# Side-chain replacements in a minibinder for an archaeal methyltransferase

The target is a TRM5/TYW2-type SAM-dependent methyltransferase domain protein from unclassified Theionarchaea. Its site spans strands, loops and short helical stretches, mixing charged and nonpolar side chains.

Target sequence: MRYAKVGDIALVRIPEGEEQTEQEIAHAICEQDTSVKVVLRQFGRYGEFRKQKVKVLIGDRTDTIHTEYGVKIHIDLQETYFSEREKTERQRLKNVIVPHEKILVLFAGVGVIPLMIAKEKDVDITAVEKNEKAFSLMKENIEMNSLEGLINPILQDAYTFEGGEFDRVIVPQPYRHHSFEYVKSLVKVKGFLHYYTWVTTQQDIPAFPGFCTVETKTLFSYAPGVWKICIDMQKM

Starting binder, 72 residues with two helices facing the site: NEEIIEIFEFMLEIIEDIRDELFDAYEDFEIGSEKMSPEDKKEMEEIFAIMFRILFKMMRRIEKAEEEAERQ

This is the structural model for those sequences.
């Protein structure tokens, strides 16, 4: 049986019409992996915060603590967005960070990117998140980890944020609010922008006037003909 | 023009919801496709690819229209 594991929670998709076997599937998962304490059946994501419709098959919660490269992250898999598929990219992003930078992370979620960076880098991160549950967890996660850098969490809509200019701006995947005009003014001259998006063709890549592309990284295929990419840019 | 920009944002919200539903439908298909013949699986994946391409094309057209409206 195929399932994803985050902390001590197994996430499983069960085909429609097989509901009568869902408890047997859940128990089999726990028998195969004794570290699994909760089993959630997934039904899909919804809304601007990418919440997840789930049914608890075993256990009584939807939250867990995930550990990724020495960082502990309290995550609610129903109420907040998290993708374990992106951990290799989070490591790449961390490795391009220069110490002592002033960094902005839009759509910070429960703080995975800020935490991965600040764990090992002496930087000053402003982390903006609009989802109140994710923001509350981000604050908890900042306290739960020993960090080299600083993280200032802000409960606000990313595109109303006007907190000055930054050495580096990271835009993880806010497709709905990815106006070039919203982020251009936040990047210092010679500063960097990391822009994440989905594409089906090269024609899906928008123009970024005033920026020079440093690198375009293809991360993985989300679906047939759909790729997640990161465009690393420097403001001229 | 603030009213036109709000209409484009609303349209983008709807299309993004449809995109997320399509991603979820593909994930359900992928799980059930282990029982399918390679030929049937390939045909369905091509259908998904076409649907995604149409959605992304629509989103790009609306985004460009929104950017043009913001310049006014």
């Amino acid at each position: 049986m195929r399932y994803a594991k985050v902390g001590d929670i197994a996430l499983v998709r069960i085909p429609e019409g097989e509901e009568q076997t869902e408890q047997e599937i859940a128990h089999a998962i726990c028998e195969q992996d004794t570290s699994v304490k909760v089993v959630l059946r997934q039904f899909g994501r919804y809304g601007e915060f990418r919440k997840q419709k789930v049914k608890v098959l075993i256990g009584d919660r939807t939250d867990t603590i995930h550990t990724e490269y020495g960082v502990k992250i309290h995550i609610d898999l129903q109420e907040t967005y998290f993708s374990e598929r992106e951990k290799t990219e989070r490591q790449r992003l961390k490795n391009v960070i220069v110490p002592h930078e002033k960094i902005l992370v839009l759509f910070a979620g429960v703080g995975v990117i800020p935490l991965m960076i600040a764990k090992e880098k002496d930087v000053d991160i402003t982390a903006v998140e609009k989802n109140e549950k994710a923001f509350s967890l981000m604050k908890e996660n900042i306290e739960m980890n020993s960090l080299e850098g600083l993280i200032n969490p802000i409960l606000q809509d990313a595109y109303t944020f006007e907190g000055g200019e930054f050495d580096r701006v990271i835009v993880p995947q806010p497709y709905r609010h990815h106006s070039f005009e919203y982020v251009k003014s936040l990047v210092k001259v010679k500063g960097f922008l990391h822009y994440y998006t989905w594409v089906t063709t090269q024609q899906d890549i928008p123009a970024f006037p005033g920026f020079c592309t440093v690198e375009t990284k293809t991360l993985f295929s989300y679906a047939p003909g759909v790729w997640k990419i990161c465009i690393d840019m420097q403001k001229m | 023009n603030e009213e036109i920009i709000e209409i484009f944002e609303f349209m983008l919200e709807i299309i993004e919801d449809i995109r997320d539903e399509l991603f979820d439908a593909y994930e359900d298909f992928e799980i059930g496709s282990e029982k399918m013949s390679p030929e049937d699986k390939k045909e369905m994946e091509e259908i998904f690819a076409i649907m995604f391409r149409i959605l992304f094309k629509m989103m790009r057209r609306i985004e460009k229209a929104e950017e043009e409206a913001e310049r006014q």

All structures and outcomes here are computed, not measured, with each effect judged from a predicted interface. Every mutant carries one replacement in the binder and is compared with the working design, the best so far.

## Phenylalanine 56 to isoleucine

Q: Phe56, in helix 2, rests against the target's Trp198 and Thr200. What happens with isoleucine?

A: The mutant is predicted to bind worse. Ile56 touches the target's Trp198, Val199 and Asp204, while the binder's Arg19 leaves Trp198. A smaller, branched side chain probably covers this surface less well than a flat ring.

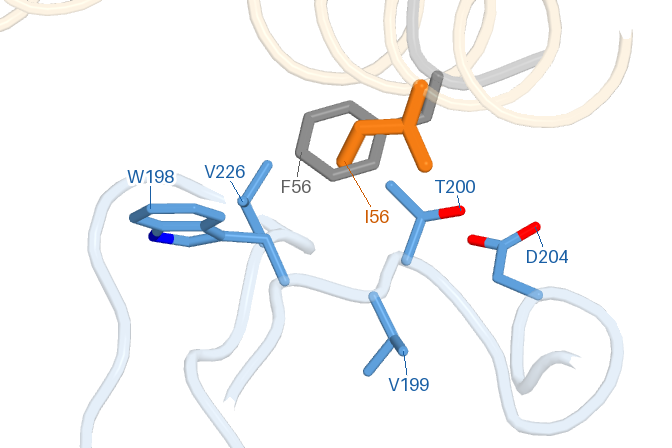
Phenylalanine 56 to isoleucine by the target's Trp198, Val199, Thr200 and Asp204, with the old side chain gray, the new orange and target residues blue. Dashes in these pictures mark polar contacts in a single prediction; the text counts only contacts that most of the models share.

## Glutamate 45 to methionine

Q: Glu45, in helix 2, lies against the target's Pro224. How does nonpolar methionine compare?

A: Predicted binding is about the same. Met45 also meets Pro224, so the contact apparently needs no charge and gains little from added hydrophobicity.

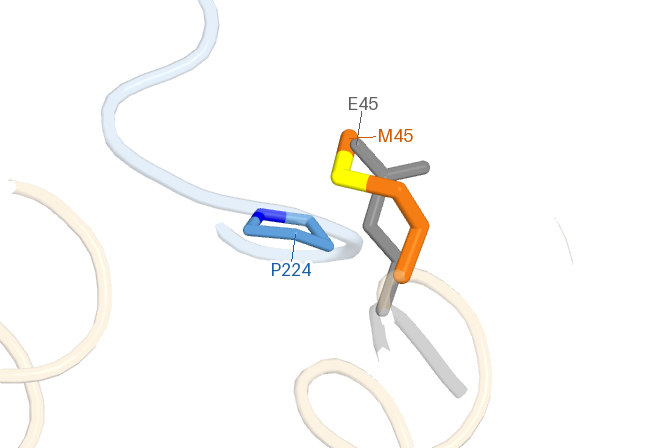
Glutamate 45 to methionine beside the target's Pro224.

## Tyrosine 26 to leucine

Q: Tyr26, in helix 1, sits on the target's Ala223 and Pro224. What does leucine do here?

A: This mutant is predicted to bind far worse. Leu26 contacts the target's Tyr222 and Ala223 but misses Pro224, and the binder's Asp24 loses its salt bridge to the target's Arg13. Aromatic rings stack well on proline, and losing that fit may unsettle the helix's placement.

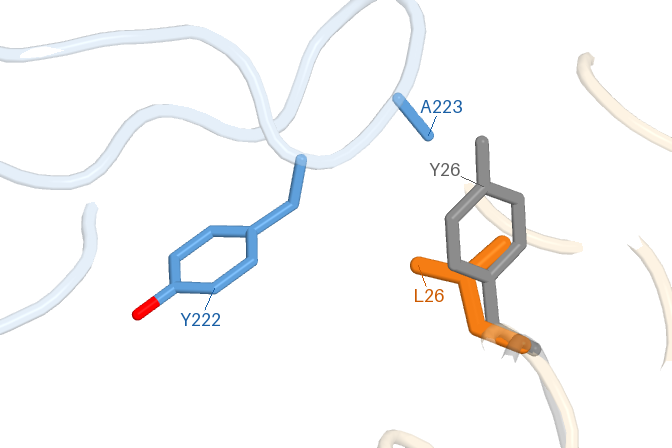
Tyrosine 26 to leucine by the target's Tyr222 and Ala223, with the old binder overlaid on the new pose.

## Phenylalanine 52 to serine

Q: Phe52, in helix 2, covers the target's Ala223 and Val226. What follows from a small, polar serine?

A: Worse binding is predicted. Ser52 only grazes the target's Trp198, Thr200 and Val226. The binder's Arg53 gains a hydrogen bond to the target's Thr200 and a salt bridge to its Asp204, but these apparently cannot repay the lost nonpolar packing.

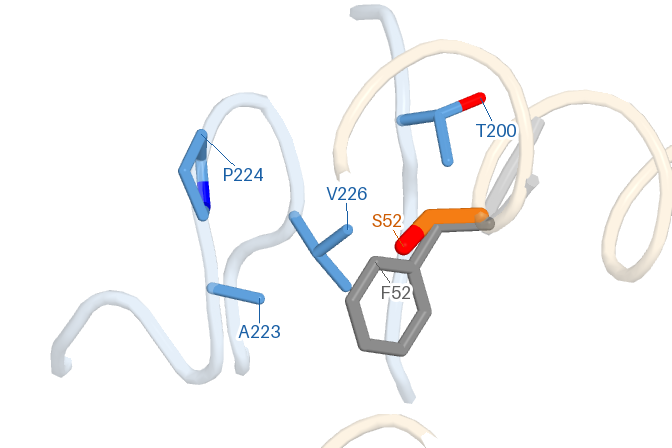
Phenylalanine 52 to serine near the target's Thr200, Ala223, Pro224 and Val226.

## Glutamate 45 to lysine

Q: Lysine reverses the charge of Glu45, next to the target's Pro224. Does that matter?

A: The prediction hardly moves. Lys45 keeps the contact, and proline has no charge with which to favor either sign.

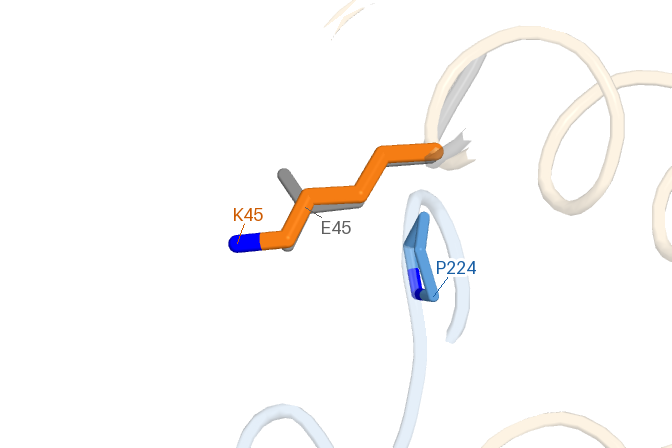
Glutamate 45 to lysine at the target's Pro224.

## Glutamate 45 to leucine

Q: How does branched, nonpolar leucine fare where Glu45 meets the target's Pro224?

A: It is predicted to bind about as well. Leu45 only brushes Pro224, suggesting that this contact contributes little.

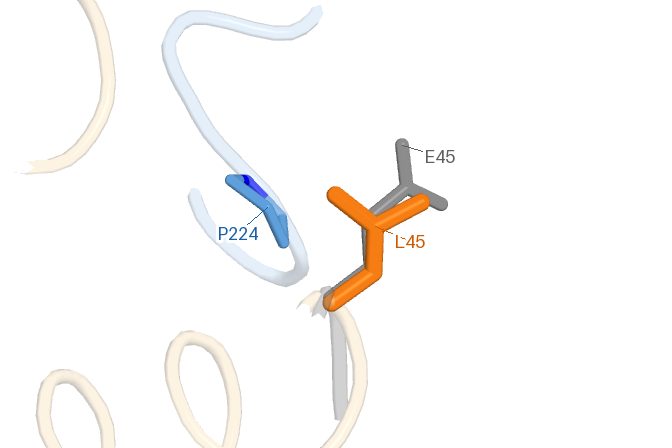
Glutamate 45 to leucine near the target's Pro224.

## Glutamate 45 to aspartate

Q: Aspartate keeps the charge of Glu45 on a shorter side chain. What happens at the target's Pro224?

A: Again, predicted binding is essentially unchanged. Asp45 still reaches the proline. The position seems indifferent to charge and length across these replacements.

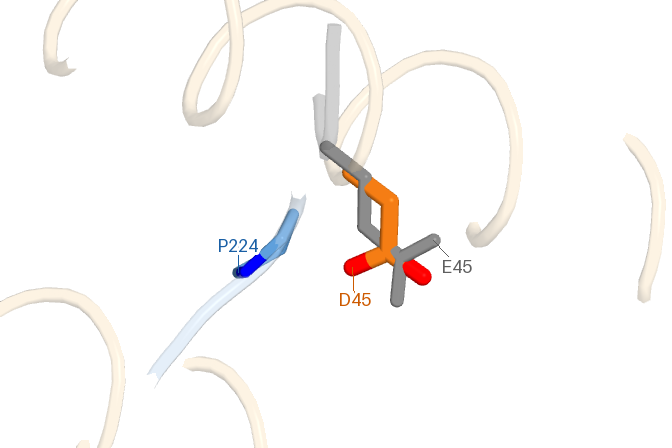
Glutamate 45 to aspartate next to the target's Pro224.

## Phenylalanine 52 to methionine

Q: Methionine is nonpolar and flexible. How does it compare with Phe52 against the target's Ala223 and Val226?

A: The mutant is predicted to bind worse. Met52 retains Val226 but loses Ala223. Since serine also falls short, the position probably needs the ring's breadth as well as its hydrophobicity.

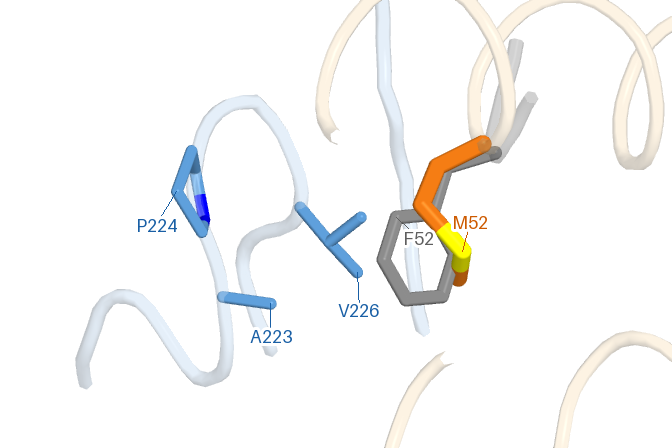
Phenylalanine 52 to methionine by the target's Ala223, Pro224 and Val226.

## Arginine 53 to threonine

Q: Arg53, in helix 2, makes only glancing contact with the target's Thr200. What is the effect of threonine?

A: Binding is predicted to be worse. Thr53 meets the target's Gln202, and a distant salt bridge between the binder's Glu30 and the target's Arg2 disappears. The local contacts do not explain the result, though threonine's lower helix propensity might contribute.

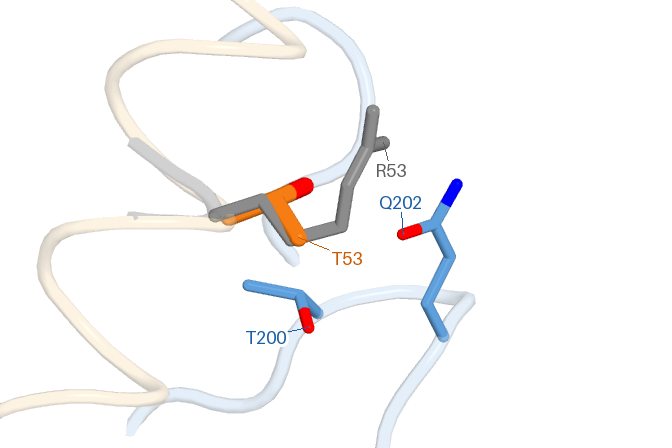
Arginine 53 to threonine near the target's Thr200 and Gln202.

## Arginine 60 to glycine

Q: Arg60, in helix 2, leans on the target's Asp204 and Pro206. What if glycine removes the side chain?

A: No real change in binding is predicted. Gly60 has no lasting target contact. In helix 1, the binder's Asp17 gains a salt bridge to the target's Arg176 while its Asp24 loses one to the target's Arg13, so gains and losses may cancel.

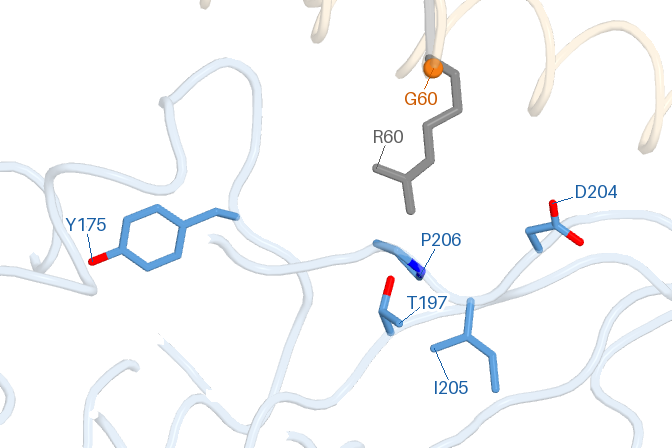
Arginine 60 to glycine near the target's Asp204, Ile205 and Pro206.

## Glutamate 27 to serine

Q: Glu27, in helix 1, lies along the target's Arg13 and forms a salt bridge with it. How does serine compare?

A: The two are predicted to bind similarly. Ser27 touches the arginine without the salt bridge. The binder's Asp24 and Asp28 also pair with this arginine in the working design, perhaps making Glu27's charge redundant.

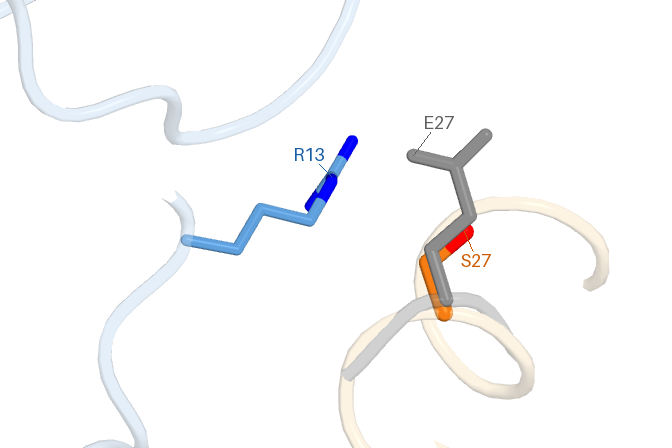
Glutamate 27 to serine beside the target's Arg13.

## Phenylalanine 23 to tryptophan

Q: Phe23, in helix 1, nestles against the target's Tyr222, Ala223 and Val226. What does a larger ring do?

A: The mutant is predicted to bind worse. Trp23 trades those contacts for the target's Trp198, which the binder's Arg19 no longer touches. The indole is probably too bulky for the space phenylalanine occupies.

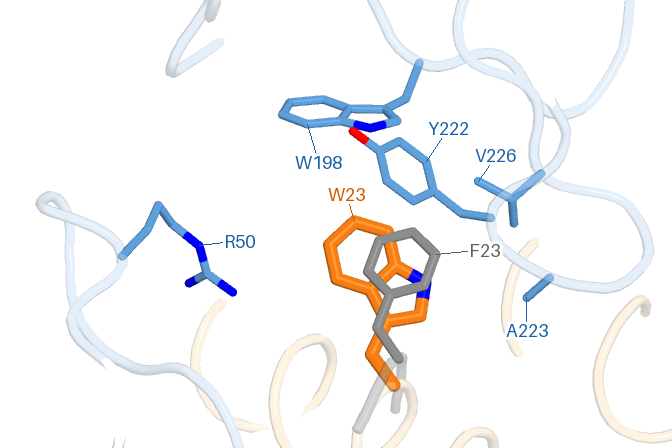
Phenylalanine 23 to tryptophan among the target's Trp198, Tyr222, Ala223 and Val226.

## Glutamate 13 to aspartate

Q: Glu13, in helix 1, just skims the target's Arg176. What comes of shortening it to aspartate?

A: This mutant is predicted to bind better and becomes the working design. Asp13 forms a salt bridge with Arg176, and the binder's Leu12 now rests against that arginine too. The shorter side chain likely holds its charge in a more suitable place.

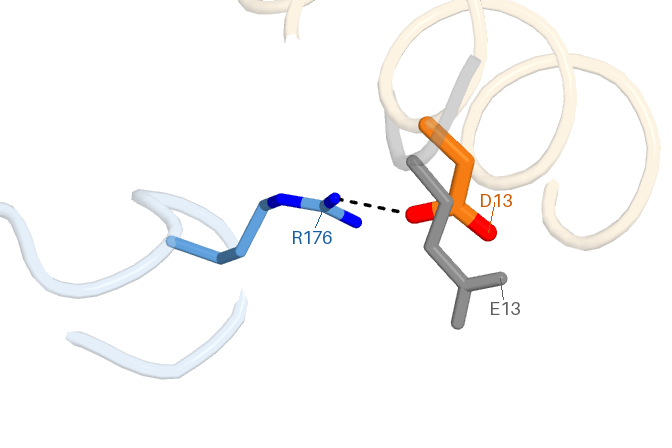
Glutamate 13 to aspartate at the target's Arg176.

## Isoleucine 31 to glutamine

Q: In the working design, now carrying Asp13, Ile31 of helix 1 contacts the target's Arg13 and Pro15. What happens with polar glutamine?

A: Predicted binding stays level, so Ile31 remains. Gln31 touches the target's Met1 and Arg13 and hydrogen bonds to the backbone of its Arg2 and Arg13. These bonds may offset the lost Pro15 contact.

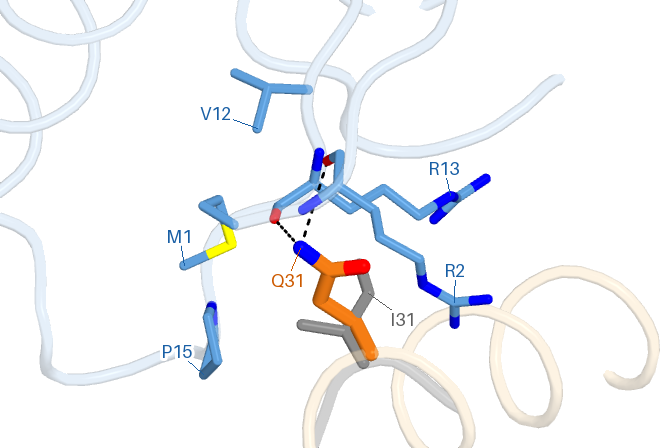
Isoleucine 31 to glutamine by the target's Met1, Arg2, Arg13 and Pro15.

## Glutamate 63 to arginine

Q: Glu63, in helix 2, rests on the target's His177. What does reversing its charge with arginine do?

A: Better binding is predicted, and Arg63 joins Asp13 in the working design. Arg63 itself scarcely touches His177. The binder's Leu12 moves from the target's Arg176 to His177, and its Asp13 and Glu16 gain a backbone hydrogen bond and packing, respectively, with Arg176. The binder's Glu9 loses its bonds to the target's Arg176 and His178. The benefit may come indirectly from helix 1 settling differently, since the arginine's own contact does not explain it.

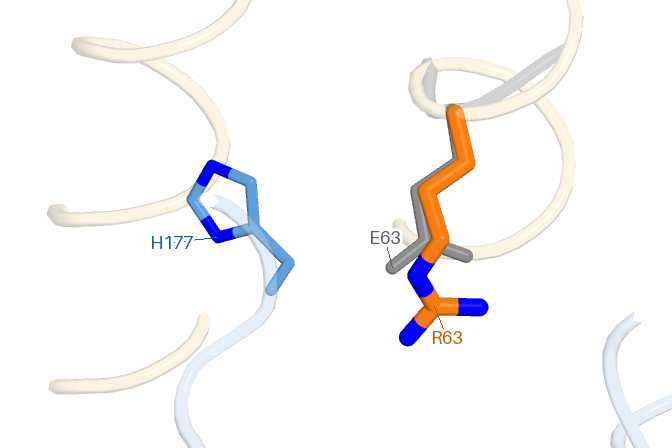
Glutamate 63 to arginine near the target's His177, with the old binder overlaid on the new pose.

## Tyrosine 26 to tryptophan

Q: Tyr26 still lies on the target's Ala223 and Pro224. How does tryptophan fare?

A: It is predicted to bind about equally, and Tyr26 stays. Trp26 preserves both contacts. Together with the leucine mutant, this suggests that the position needs an aromatic face reaching Pro224 but gains nothing from a larger one.

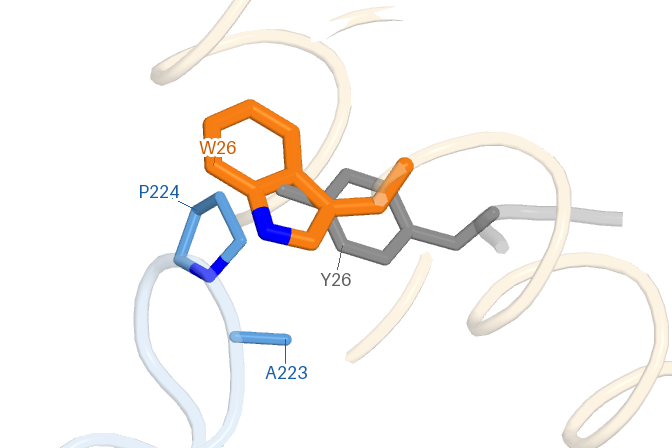
Tyrosine 26 to tryptophan against the target's Ala223 and Pro224.

## The resulting design

The best design carries glutamate 13 to aspartate and glutamate 63 to arginine. It is predicted to bind far better than the start, with a confidently modelled interface.

Final sequence: NEEIIEIFEFMLDIIEDIRDELFDAYEDFEIGSEKMSPEDKKEMEEIFAIMFRILFKMMRRIRKAEEEAERQ

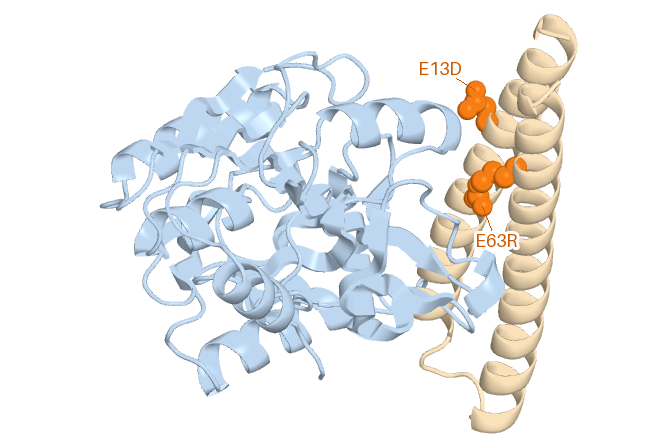
The final complex, with the target pale blue, the binder pale orange and the changed side chains, Asp13 and Arg63, as orange spheres.

## What this target wants from a binder

The predictions favor an aromatic core over the target's Trp198 and its Tyr222 to Val226 stretch. That means phenylalanine at binder positions 23, 52 and 56, and tyrosine or tryptophan at 26 to cover the target's Pro224. They argue against smaller, nonaromatic side chains at 26, 52 and 56, especially leucine at 26, and against tryptophan at 23.

They also favor acids around the target's Arg176, which pairs with the binder's Asp13, Glu16, Asp17 and Asp20 in the final model. At binder position 13, aspartate is preferred to glutamate. Arginine is favored over glutamate at 63 and over threonine at 53, although direct contacts explain neither preference.

Binder position 45 accepts acidic, basic and nonpolar side chains, and positions 27, 31 and 60 each tolerate the replacement tried. The predictions therefore favor preserving the aromatic core and adjusting the fit around the target's Arg176 and His177.